# Shaping a nanobody against 4a-hydroxytetrahydrobiopterin dehydratase

A phenylalanine on a helix marks this site on 4a-hydroxytetrahydrobiopterin dehydratase from Rhodobacterales. Around it lie nonpolar and charged side chains, a second helix and the N-terminal loop.

Target sequence: MTTTRCGHDTPTLSRSEAKAFMAARLPDWILSENGQSIERRFDVKGFAKAVYLCNLATYLADKSGHHPDLQLGWGYFSIRYTTHDADNGAGGLSVVDLHAAETFDQAIA

Starting nanobody: QLQLVESGGGLVQAGGSMRLSCAASRNIIDGYVGWHRQAPGKQRELVAKIFFSVPEYADSVKGRFTISRDNTKNTVYLQMNSLKVEDTAVYYCAAYSMSSASAYWGQGTQVTVSS

Predicted structure:
């Protein structure tokens, strides 16, 4: 069997597939309206905690090779996963996004 | 390395049934497993997939094909009922790792539906 280790041929997940997994294992994450991304917002005290979460997300992203979109300000941190080259470049949500979100949750637990 | 072995293909009359099997060399419960097919002169297309316990089907096979998983045997099945000549293709099993963008493919099994 020939193995392909390329992200652009990764299939996208349907809304129903994503919701089933998220209900069981990512209850604090929200699926986007178009079903193409997942996001979690943290309300935190001050700015330093938000920066800490951003640095943690950065470390995990570089380690895995899968990078989220990050937003932060005083009192909040938000992290969003999507797979831009899934479905032969059309983009969407993939199993890699779900795994990354679960890994982030485990790191902050 | 994860290895996938398809079986169950062959010749069947239109209107008939056939079950394909995909045996995995290790547990893939948390992964994505799909059946794809490629007819001569056509691009490979997803036929059915199962992720986490949610089956999904291409419109062309919905209501006729059923994907299922037996975790005790590390095996995924595709039950094909009410077969049509248009279902003639090589059927491939594929598994996708949750921890990477890696895909693993079987060698394929031929399904030929005669009129």
């Amino acid at each position: 069997m020939t193995t392909t280790r390329c992200g652009h041929d990764t299939p996208t997940l349907s809304r129903s597939e994503a919701k089933a997994f998220m209900a069981a294992r990512l209850p604090d994450w929200i699926l986007s309206e178009n079903g193409q991304s997942i996001e979690r917002r943290f309300d935190v005290k001050g700015f330093a905690k938000a920066v800490y979460l951003c640095n943690l997300a950065t470390y995990l992203a570089d380690k895995s090779g899968h990078h989220p979109d990050l937003q932060l300000g005083w009192g909040y941190f938000s992290i969003r996963y999507t797979t831009h080259d899934a479905d032969n470049g059309a983009g969407g949500l993939s199993v890699v996004d779900l795994h990354a979100a679960e890994t982030f949750d485990q790191a902050i637990a | 390395q994860l290895q996938l072995v398809e079986s169950g293909g062959g010749l069947v009359q239109a209107g008939g049934s056939m079950r394909l099997s995909c045996a995995a060399s290790r547990n893939i419960i948390d992964g994505y497993v799909g059946w794809h097919r490629q007819a001569p002169g056509k691009q490979r297309e997803l036929v059915a997939k199962i992720f986490f316990s949610v089956p999904e089907y291409a419109d062309s096979v919905k209501g006729r094909f059923t994907i299922s998983r037996d975790n005790t045997k590390n095996t995924v099945y595709l039950q094909m009922n009410s077969l049509k000549v248009e279902d003639t293709a090589v059927y491939y099993c594929a598994a996708y790792s949750m921890s990477s963008a890696s895909a693993y493919w079987g060698q394929g099994t031929q399904v030929t539906v005669s009129s």

Residues are numbered sequentially along each chain, not by an antibody scheme. All structures and outcomes here are computed, and none is measured. Each step edits the reference, meaning the best design so far.

## Step 1: Ser100Glu and Ser102Arg

In the binder's CDR3 loop, Ser100 grazes target Val96, and Ser102 grazes target Thr4 and Arg5. Do Ser100Glu and Ser102Arg improve complementarity at the interface?

Result: No, predicted binding is about unchanged. The glutamate finds no lasting partner, and the arginine only brushes the target's N-terminal loop. Binder Ala101 gains a backbone hydrogen bond with target Cys6, but neither new charge forms a salt bridge.

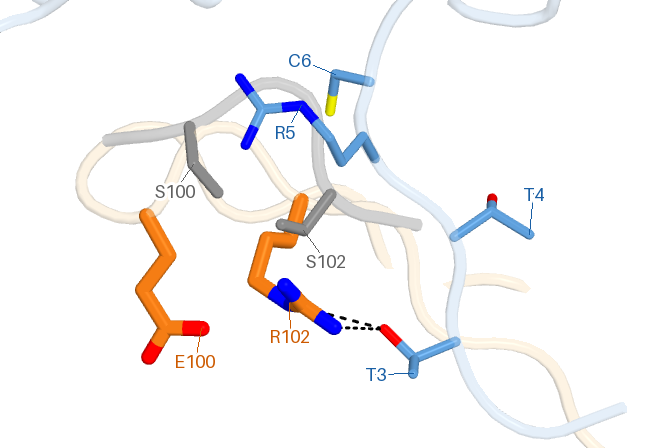
Ser100Glu and Ser102Arg near target Thr4, Arg5 and Cys6, with old side chains gray, new ones orange and target residues blue. Each close-up shows one of several predicted models, with close polar atoms joined by dashes; only those that persist from model to model count as bonds in the text.

## Step 2: Phe52Tyr

Binder Phe52, in CDR2, lies against Ala20, Phe21 and Ala24 on a target helix. If Phe52Tyr were made, would you call the binder stronger or weaker?

Result: Neither; it is predicted to be comparable. Tyrosine covers the same residues, suggesting that the ring does the work and the hydroxyl adds little.

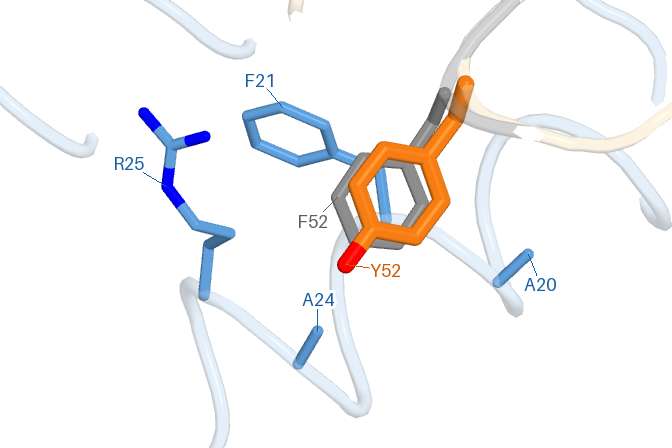
Phe52Tyr beside target Ala20, Phe21 and Ala24.

## Step 3: Ala103Leu

Binder Ala103, in CDR3, skims target Thr3 and Thr4. What happens to binding with Ala103Leu?

Result: Predicted binding improves, and this design becomes the reference. Leucine makes only glancing contact with target Thr4, Asp9 and Pro11. Binder Tyr96 gains packing with target Val96, while other CDR3 contacts with target Phe21 and His99 lapse. These changes do not clearly explain the gain.

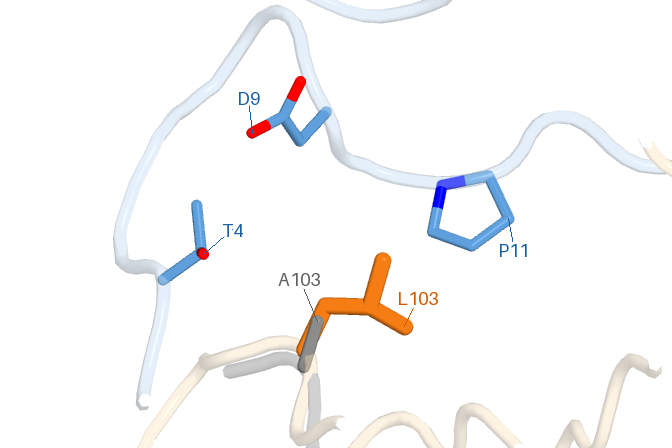
Ala103Leu beside target Thr4, Asp9 and Pro11.

## Step 4: Tyr96Val and Ser102Leu

Binder Tyr96, in CDR3, rests on target Thr10, Pro11, Val95 and Val96, while binder Ser102 grazes target Thr4 and Arg5. Suppose someone swaps in Tyr96Val and Ser102Leu. Is that an upgrade?

Result: No, more of a wash in the prediction. The new valine meets target Cys6 and Val95, and the leucine leans on target Arg5. New hydrogen bonds from the binder's backbone to target Cys6 and His99 may offset the lost ring.

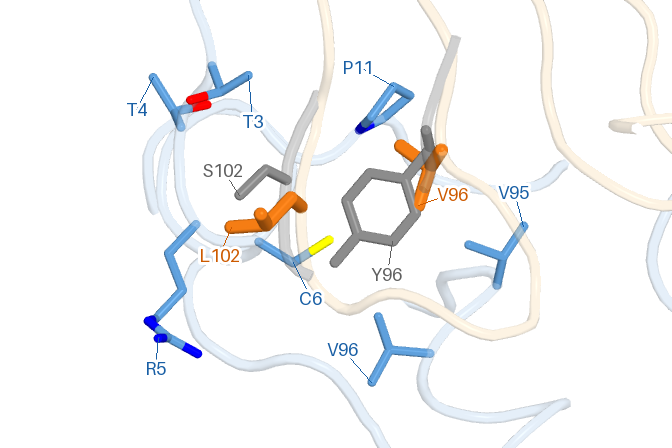
Tyr96Val and Ser102Leu near target Arg5, Cys6, Pro11 and Val95.

## Step 5: Tyr32Gln and Tyr96His

Binder Tyr32, in CDR1, shares target Pro11 with binder Tyr96, which also covers target Thr10, Val95 and Val96. Do Tyr32Gln and Tyr96His improve the fit?

Result: No, predicted binding worsens. Histidine keeps only target Pro11, and glutamine makes only faint contacts. Aromatic rings pack well against proline, so thinning that cover may be the cost, though this step cannot separate the edits.

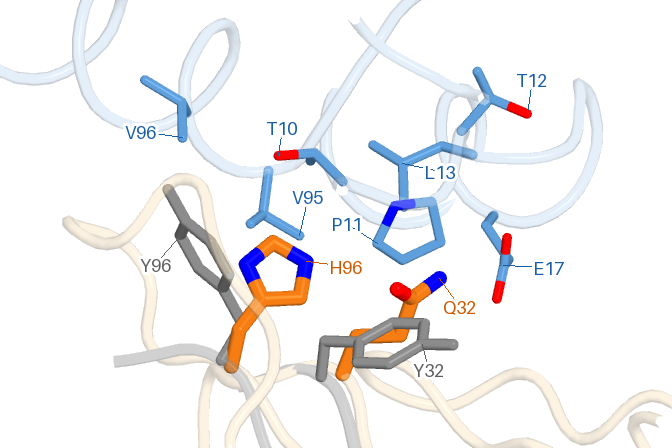
Tyr32Gln and Tyr96His around target Pro11, Leu13 and Val95.

## Step 6: Gly31Asp and Met98Tyr

Binder Gly31, in CDR1, has no stable target contact, while Met98, in CDR3, touches target Val95, Val96 and His99. Would Gly31Asp with Met98Tyr make a stronger or weaker binder?

Result: Stronger, by prediction, and both edits join Ala103Leu in the reference. The tyrosine packs against target Phe21, Leu98 and His99, and hydrogen bonds to target Glu102 and the Leu98 backbone. Binder Tyr32 also reaches target Leu13, and binder Tyr96 hydrogen bonds to target Thr10. Since the aspartate finds no steady partner, the ring with its polar tip is the likelier cause, although neither edit is tested alone.

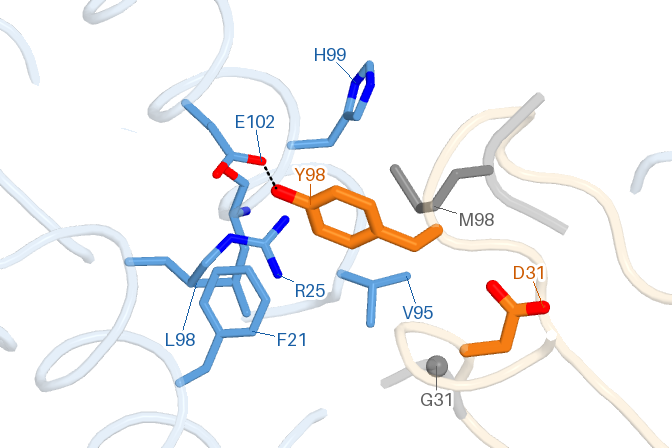
Met98Tyr and Gly31Asp near target Phe21, Leu98, His99 and Glu102, with the old binder laid onto the new pose.

## Step 7: Phe52Leu and Ser102Arg

Binder Phe52 covers target Ala20, Phe21 and Ala24, and binder Ser102 now rests on target Arg5. What happens to binding with Phe52Leu and Ser102Arg?

Result: Predicted binding deteriorates sharply. Leucine misses target Ala24, and arginine merely grazes target Thr4. Binder Lys49 loses its salt bridge to target Glu17, and binder Tyr98 leaves target Phe21 and Leu98, suggesting that the whole interface shifts.

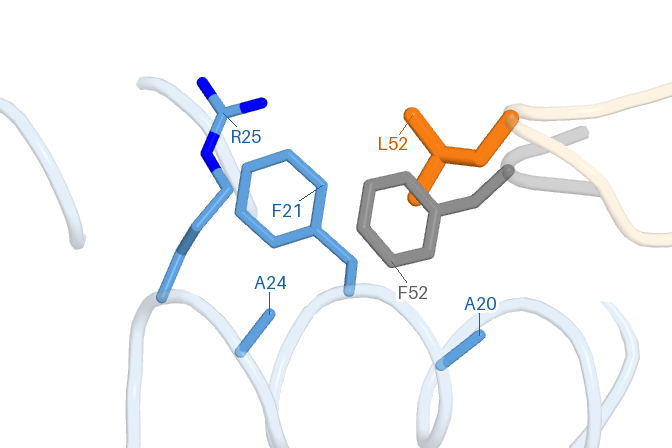
Phe52Leu beside target Ala20, Phe21 and Ala24.

## Step 8: Tyr32Val and Glu56Tyr

Binder Tyr32 touches target Pro11 and Leu13. Binder Glu56, in CDR2, hydrogen bonds to target Ser14 and lies against the like-charged target Glu17. Would swapping in Tyr32Val and Glu56Tyr be an upgrade?

Result: No, a predicted downgrade. Valine keeps target Pro11 and trades Leu13 for Val95, while the new tyrosine makes no lasting contact. The lost hydrogen bond and packing may outweigh any relief from charge repulsion.

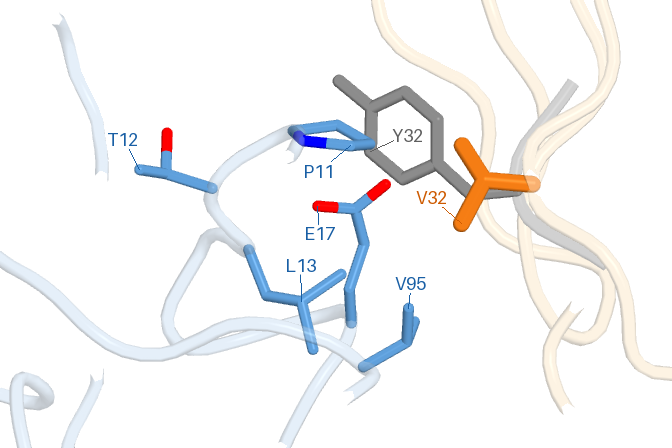
Tyr32Val near target Pro11, Leu13 and Val95.

## Step 9: Tyr96Pro and Leu103Ile

Binder Tyr96 hydrogen bonds to target Thr10 and covers target Pro11, Val95 and Val96. Binder Leu103 skims the target's N-terminal loop. Do Tyr96Pro and Leu103Ile improve complementarity?

Result: No, predicted binding worsens greatly. Proline retains only target Val95, and isoleucine meets target Asp9. Binder Tyr98 loses its packing with target Phe21 and Leu98 and its bond to Glu102, perhaps because proline's constrained backbone redirects CDR3.

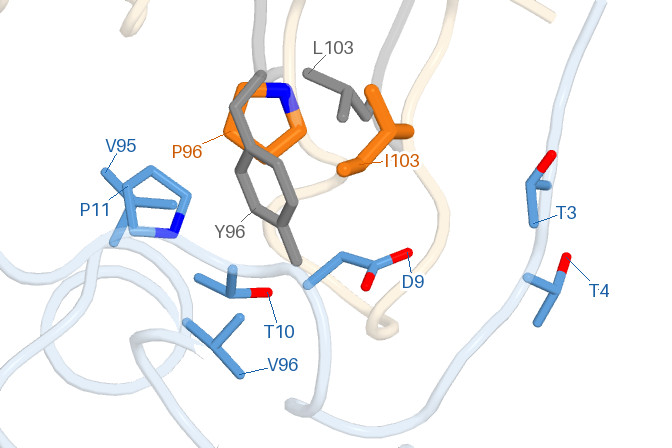
Tyr96Pro and Leu103Ile near target Asp9, Thr10, Pro11 and Val95.

## Step 10: Phe52Val and Tyr98Phe

Binder Phe52 and Tyr98 both touch target Phe21, and the tyrosine hydrogen bonds to target Leu98 and Glu102. With Phe52Val and Tyr98Phe, is the binder stronger or weaker?

Result: Far weaker, by prediction. No reliable bound arrangement emerges, so there are no contacts to interpret. One edit removes a ring and the other a hydroxyl, and either loss could contribute.

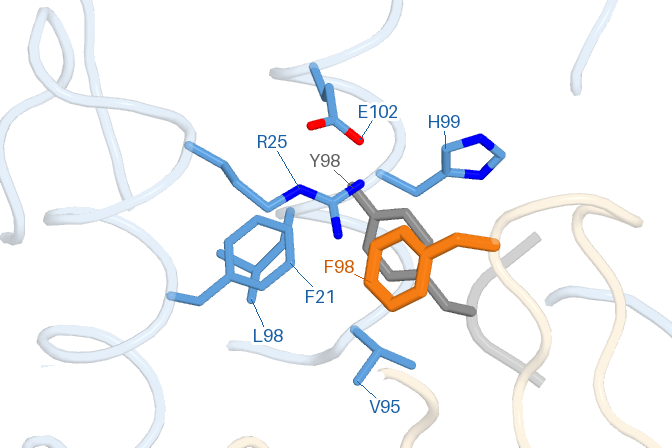
Tyr98Phe with target Phe21, Leu98 and Glu102.

## Step 11: Phe52Leu and Ala101Asn

Binder Phe52 spans target Ala20, Phe21 and Ala24, and the backbone of binder Ala101, in CDR3, hydrogen bonds to target Arg5. What happens when the binder carries Phe52Leu and Ala101Asn?

Result: Modelled binding deteriorates steeply. Asparagine makes only light contacts, and leucine again misses target Ala24. As in step 7, the salt bridge to target Glu17 breaks and binder Tyr98 leaves target Phe21, which points toward the shared Phe52Leu edit.

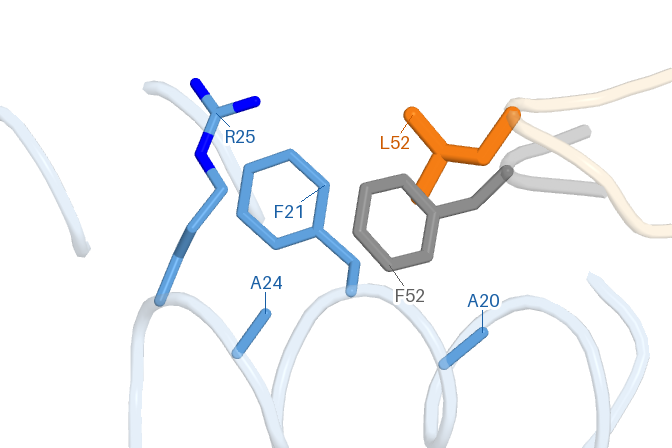
Phe52Leu with target Ala20, Phe21, Ala24 and Arg25.

## Step 12: Phe52Val

Suppose Phe52Val alone replaces the binder's ring on target Ala20, Phe21 and Ala24. Is that an upgrade?

Result: No, a large predicted downgrade. Valine reaches only target Phe21, and binder Tyr98 loses its packing with target Phe21 and Leu98 and its bond to Glu102. The ring at binder position 52 seems to help seat CDR3 as well. Because this edit is so costly alone, step 10 says little about Tyr98Phe.

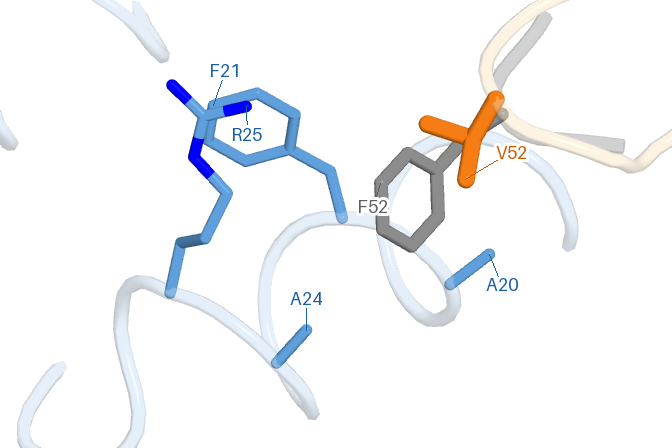
Phe52Val beside target Ala20, Phe21 and Ala24.

## Step 13: Phe52Leu and Tyr98Met

Binder Phe52 lies along the target helix bearing Phe21, and binder Tyr98 bridges from that residue to target Leu98, His99 and Glu102. Do Phe52Leu and Tyr98Met improve the fit?

Result: No, predicted binding is much worse, and the binder cannot be placed with confidence. Both replacements are hydrophobic, so the flat shape of the rings or the tyrosine's hydrogen bonds may be what is missing.

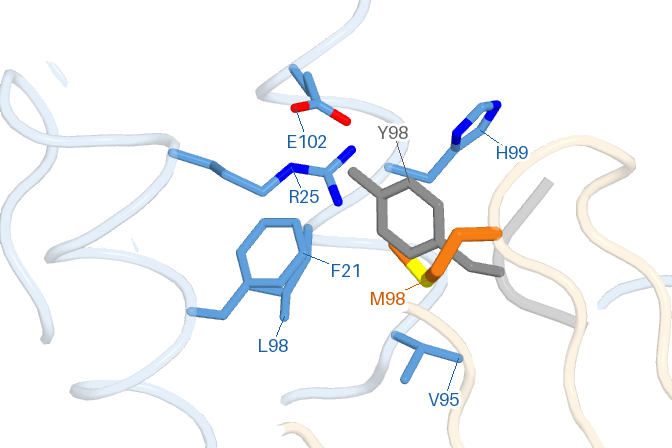
Tyr98Met with target Phe21, Leu98, His99 and Glu102.

## Step 14: Tyr96His

Binder Tyr96 hydrogen bonds to target Thr10 and contacts target Pro11, Val95 and Val96. Would Tyr96His alone make a stronger or weaker binder?

Result: Neither; predicted binding is comparable. Histidine keeps only target Pro11, so the tyrosine's other contacts appear dispensable. This casts suspicion on Tyr32Gln in step 5, although the reference has changed since then.

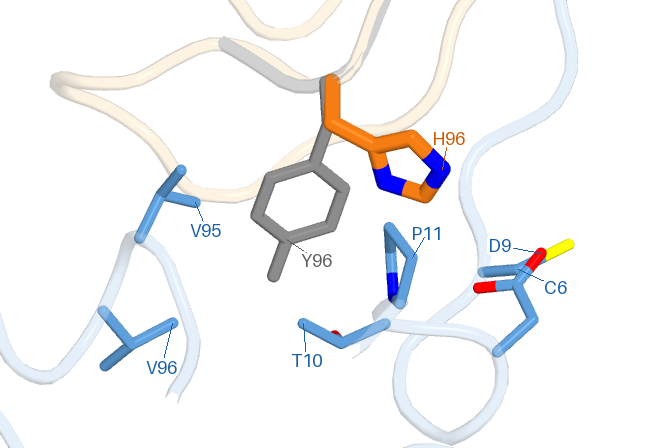
Tyr96His near target Thr10, Pro11, Val95 and Val96.

## Step 15: Tyr98Arg

Binder Tyr98 sits against target Phe21, Leu98 and His99 and hydrogen bonds to target Glu102. What happens to binding with Tyr98Arg?

Result: Predicted binding deteriorates severely. Arginine forms a salt bridge with target Glu102 and touches Val95 and His99, but it leaves target Phe21 and Leu98 and sits near the positive Arg25. Lost packing and repulsion probably outweigh the new ion pair.

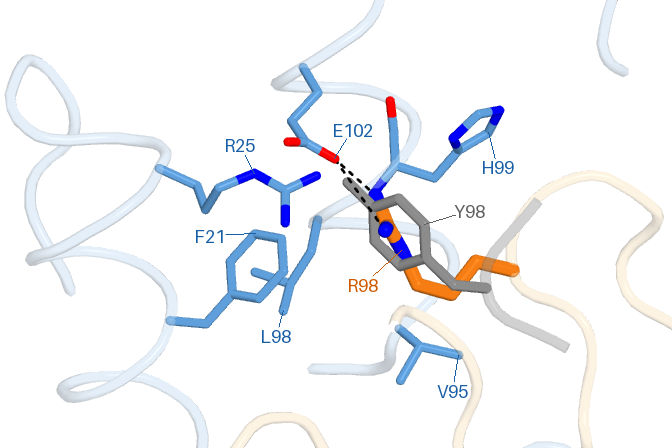
Tyr98Arg among target Phe21, Arg25, His99 and Glu102.

## Step 16: Tyr98Met and Ala101Asn

Binder Tyr98 links target Phe21 with Leu98, His99 and Glu102, while the backbone of binder Ala101 bonds to target Arg5. Suppose Tyr98Met and Ala101Asn are swapped in. Is that an upgrade?

Result: No, a major predicted downgrade. Methionine touches target Val95, Leu98 and His99 but lacks the Phe21 contact and the hydrogen bonds. Asparagine meets target Val96 and gives up the bond to Arg5. Binder Asp31 is still present, which fits tyrosine driving the gain in step 6, though Ala101Asn clouds the comparison.

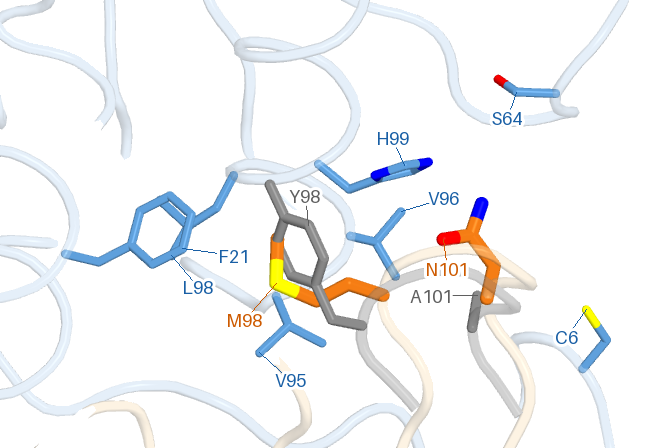
Tyr98Met and Ala101Asn near target Phe21, Val96, Leu98 and His99.

## Step 17: Tyr98Lys and Ser102Gly

Binder Tyr98 engages target Phe21, Leu98, His99 and Glu102, and binder Ser102 rests on target Arg5. Do Tyr98Lys and Ser102Gly improve complementarity?

Result: No, computed binding worsens greatly. Lysine holds only target His99, glycine just brushes target Arg5, and binder Tyr96 loses its bond to target Thr10. As with arginine, a flexible positive side chain seems a poor substitute for the ring, and glycine may also loosen the loop.

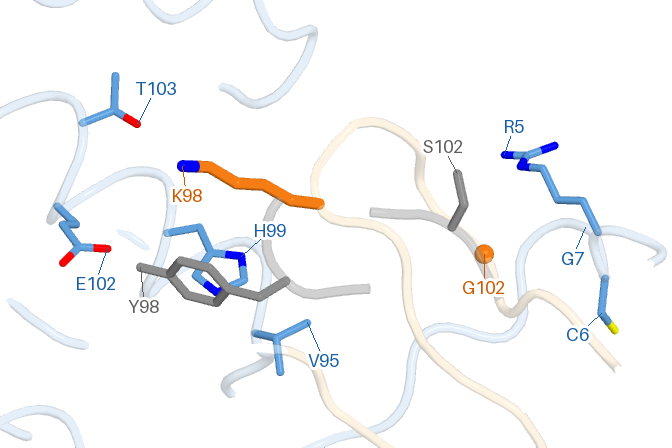
Tyr98Lys and Ser102Gly near target Arg5, His99 and Glu102.

## Step 18: Phe51Met

Binder Phe51, in CDR2, nestles among target Leu13, Glu17, Phe21, Val95 and Leu98. If Phe51Met were made, would the binder be stronger or weaker?

Result: Much weaker in the prediction, which yields no trustworthy complex. The ring touches the target's loop and both helices, and a slimmer, flexible methionine probably cannot fill that junction.

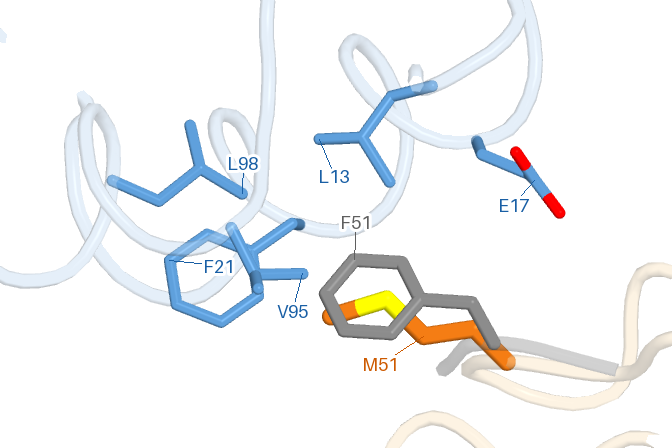
Phe51Met with target Leu13, Glu17, Phe21, Val95 and Leu98.

## Step 19: Phe52Thr

Binder Phe52 covers target Ala20, Phe21 and Ala24. What happens when the binder carries Phe52Thr?

Result: Predicted binding falls sharply. Threonine keeps only target Phe21, and binder Tyr98 loses the same contacts as in step 12. Polar threonine and nonpolar valine behave alike, suggesting that size and shape matter more here than polarity.

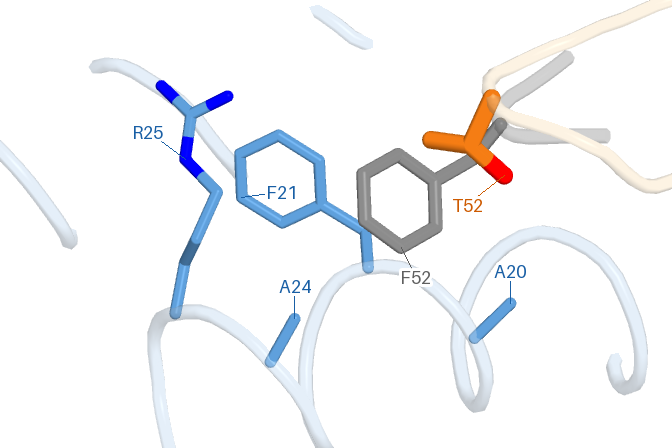
Phe52Thr beside target Ala20, Phe21 and Ala24.

## What the target wants

The best design is the reference from step 6, carrying Gly31Asp, Met98Tyr and Ala103Leu. It is predicted to bind far better than the start, with moderate confidence in the modelled interface.

Final sequence: QLQLVESGGGLVQAGGSMRLSCAASRNIIDDYVGWHRQAPGKQRELVAKIFFSVPEYADSVKGRFTISRDNTKNTVYLQMNSLKVEDTAVYYCAAYSYSSASLYWGQGTQVTVSS

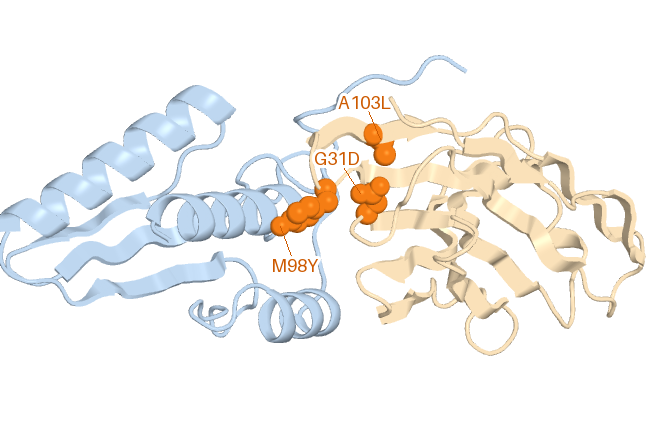
The final complex, with the target pale blue, the binder pale orange and the side chains changed by Gly31Asp, Met98Tyr and Ala103Leu as orange spheres.

The predictions favor aromatic rings at binder positions 51, 52 and 98, gathered around target Phe21. Position 51 suits phenylalanine, which fills a largely nonpolar junction. Position 52 accepts phenylalanine or tyrosine, both long enough to reach target Ala24. Position 98 suits tyrosine, which combines packing with hydrogen bonds to target Glu102 and the Leu98 backbone.

Around this core, the predictions favor leucine at binder position 103 and, on the less certain evidence of paired edits, keeping binder Tyr32 and Glu56. Binder position 96 is more forgiving, tolerating histidine and, alongside Ser102Leu, valine. They argue against methionine at 51, smaller nonaromatic side chains at 52, probably proline at 96, and flexible or positive side chains at 98, even when these gain a salt bridge.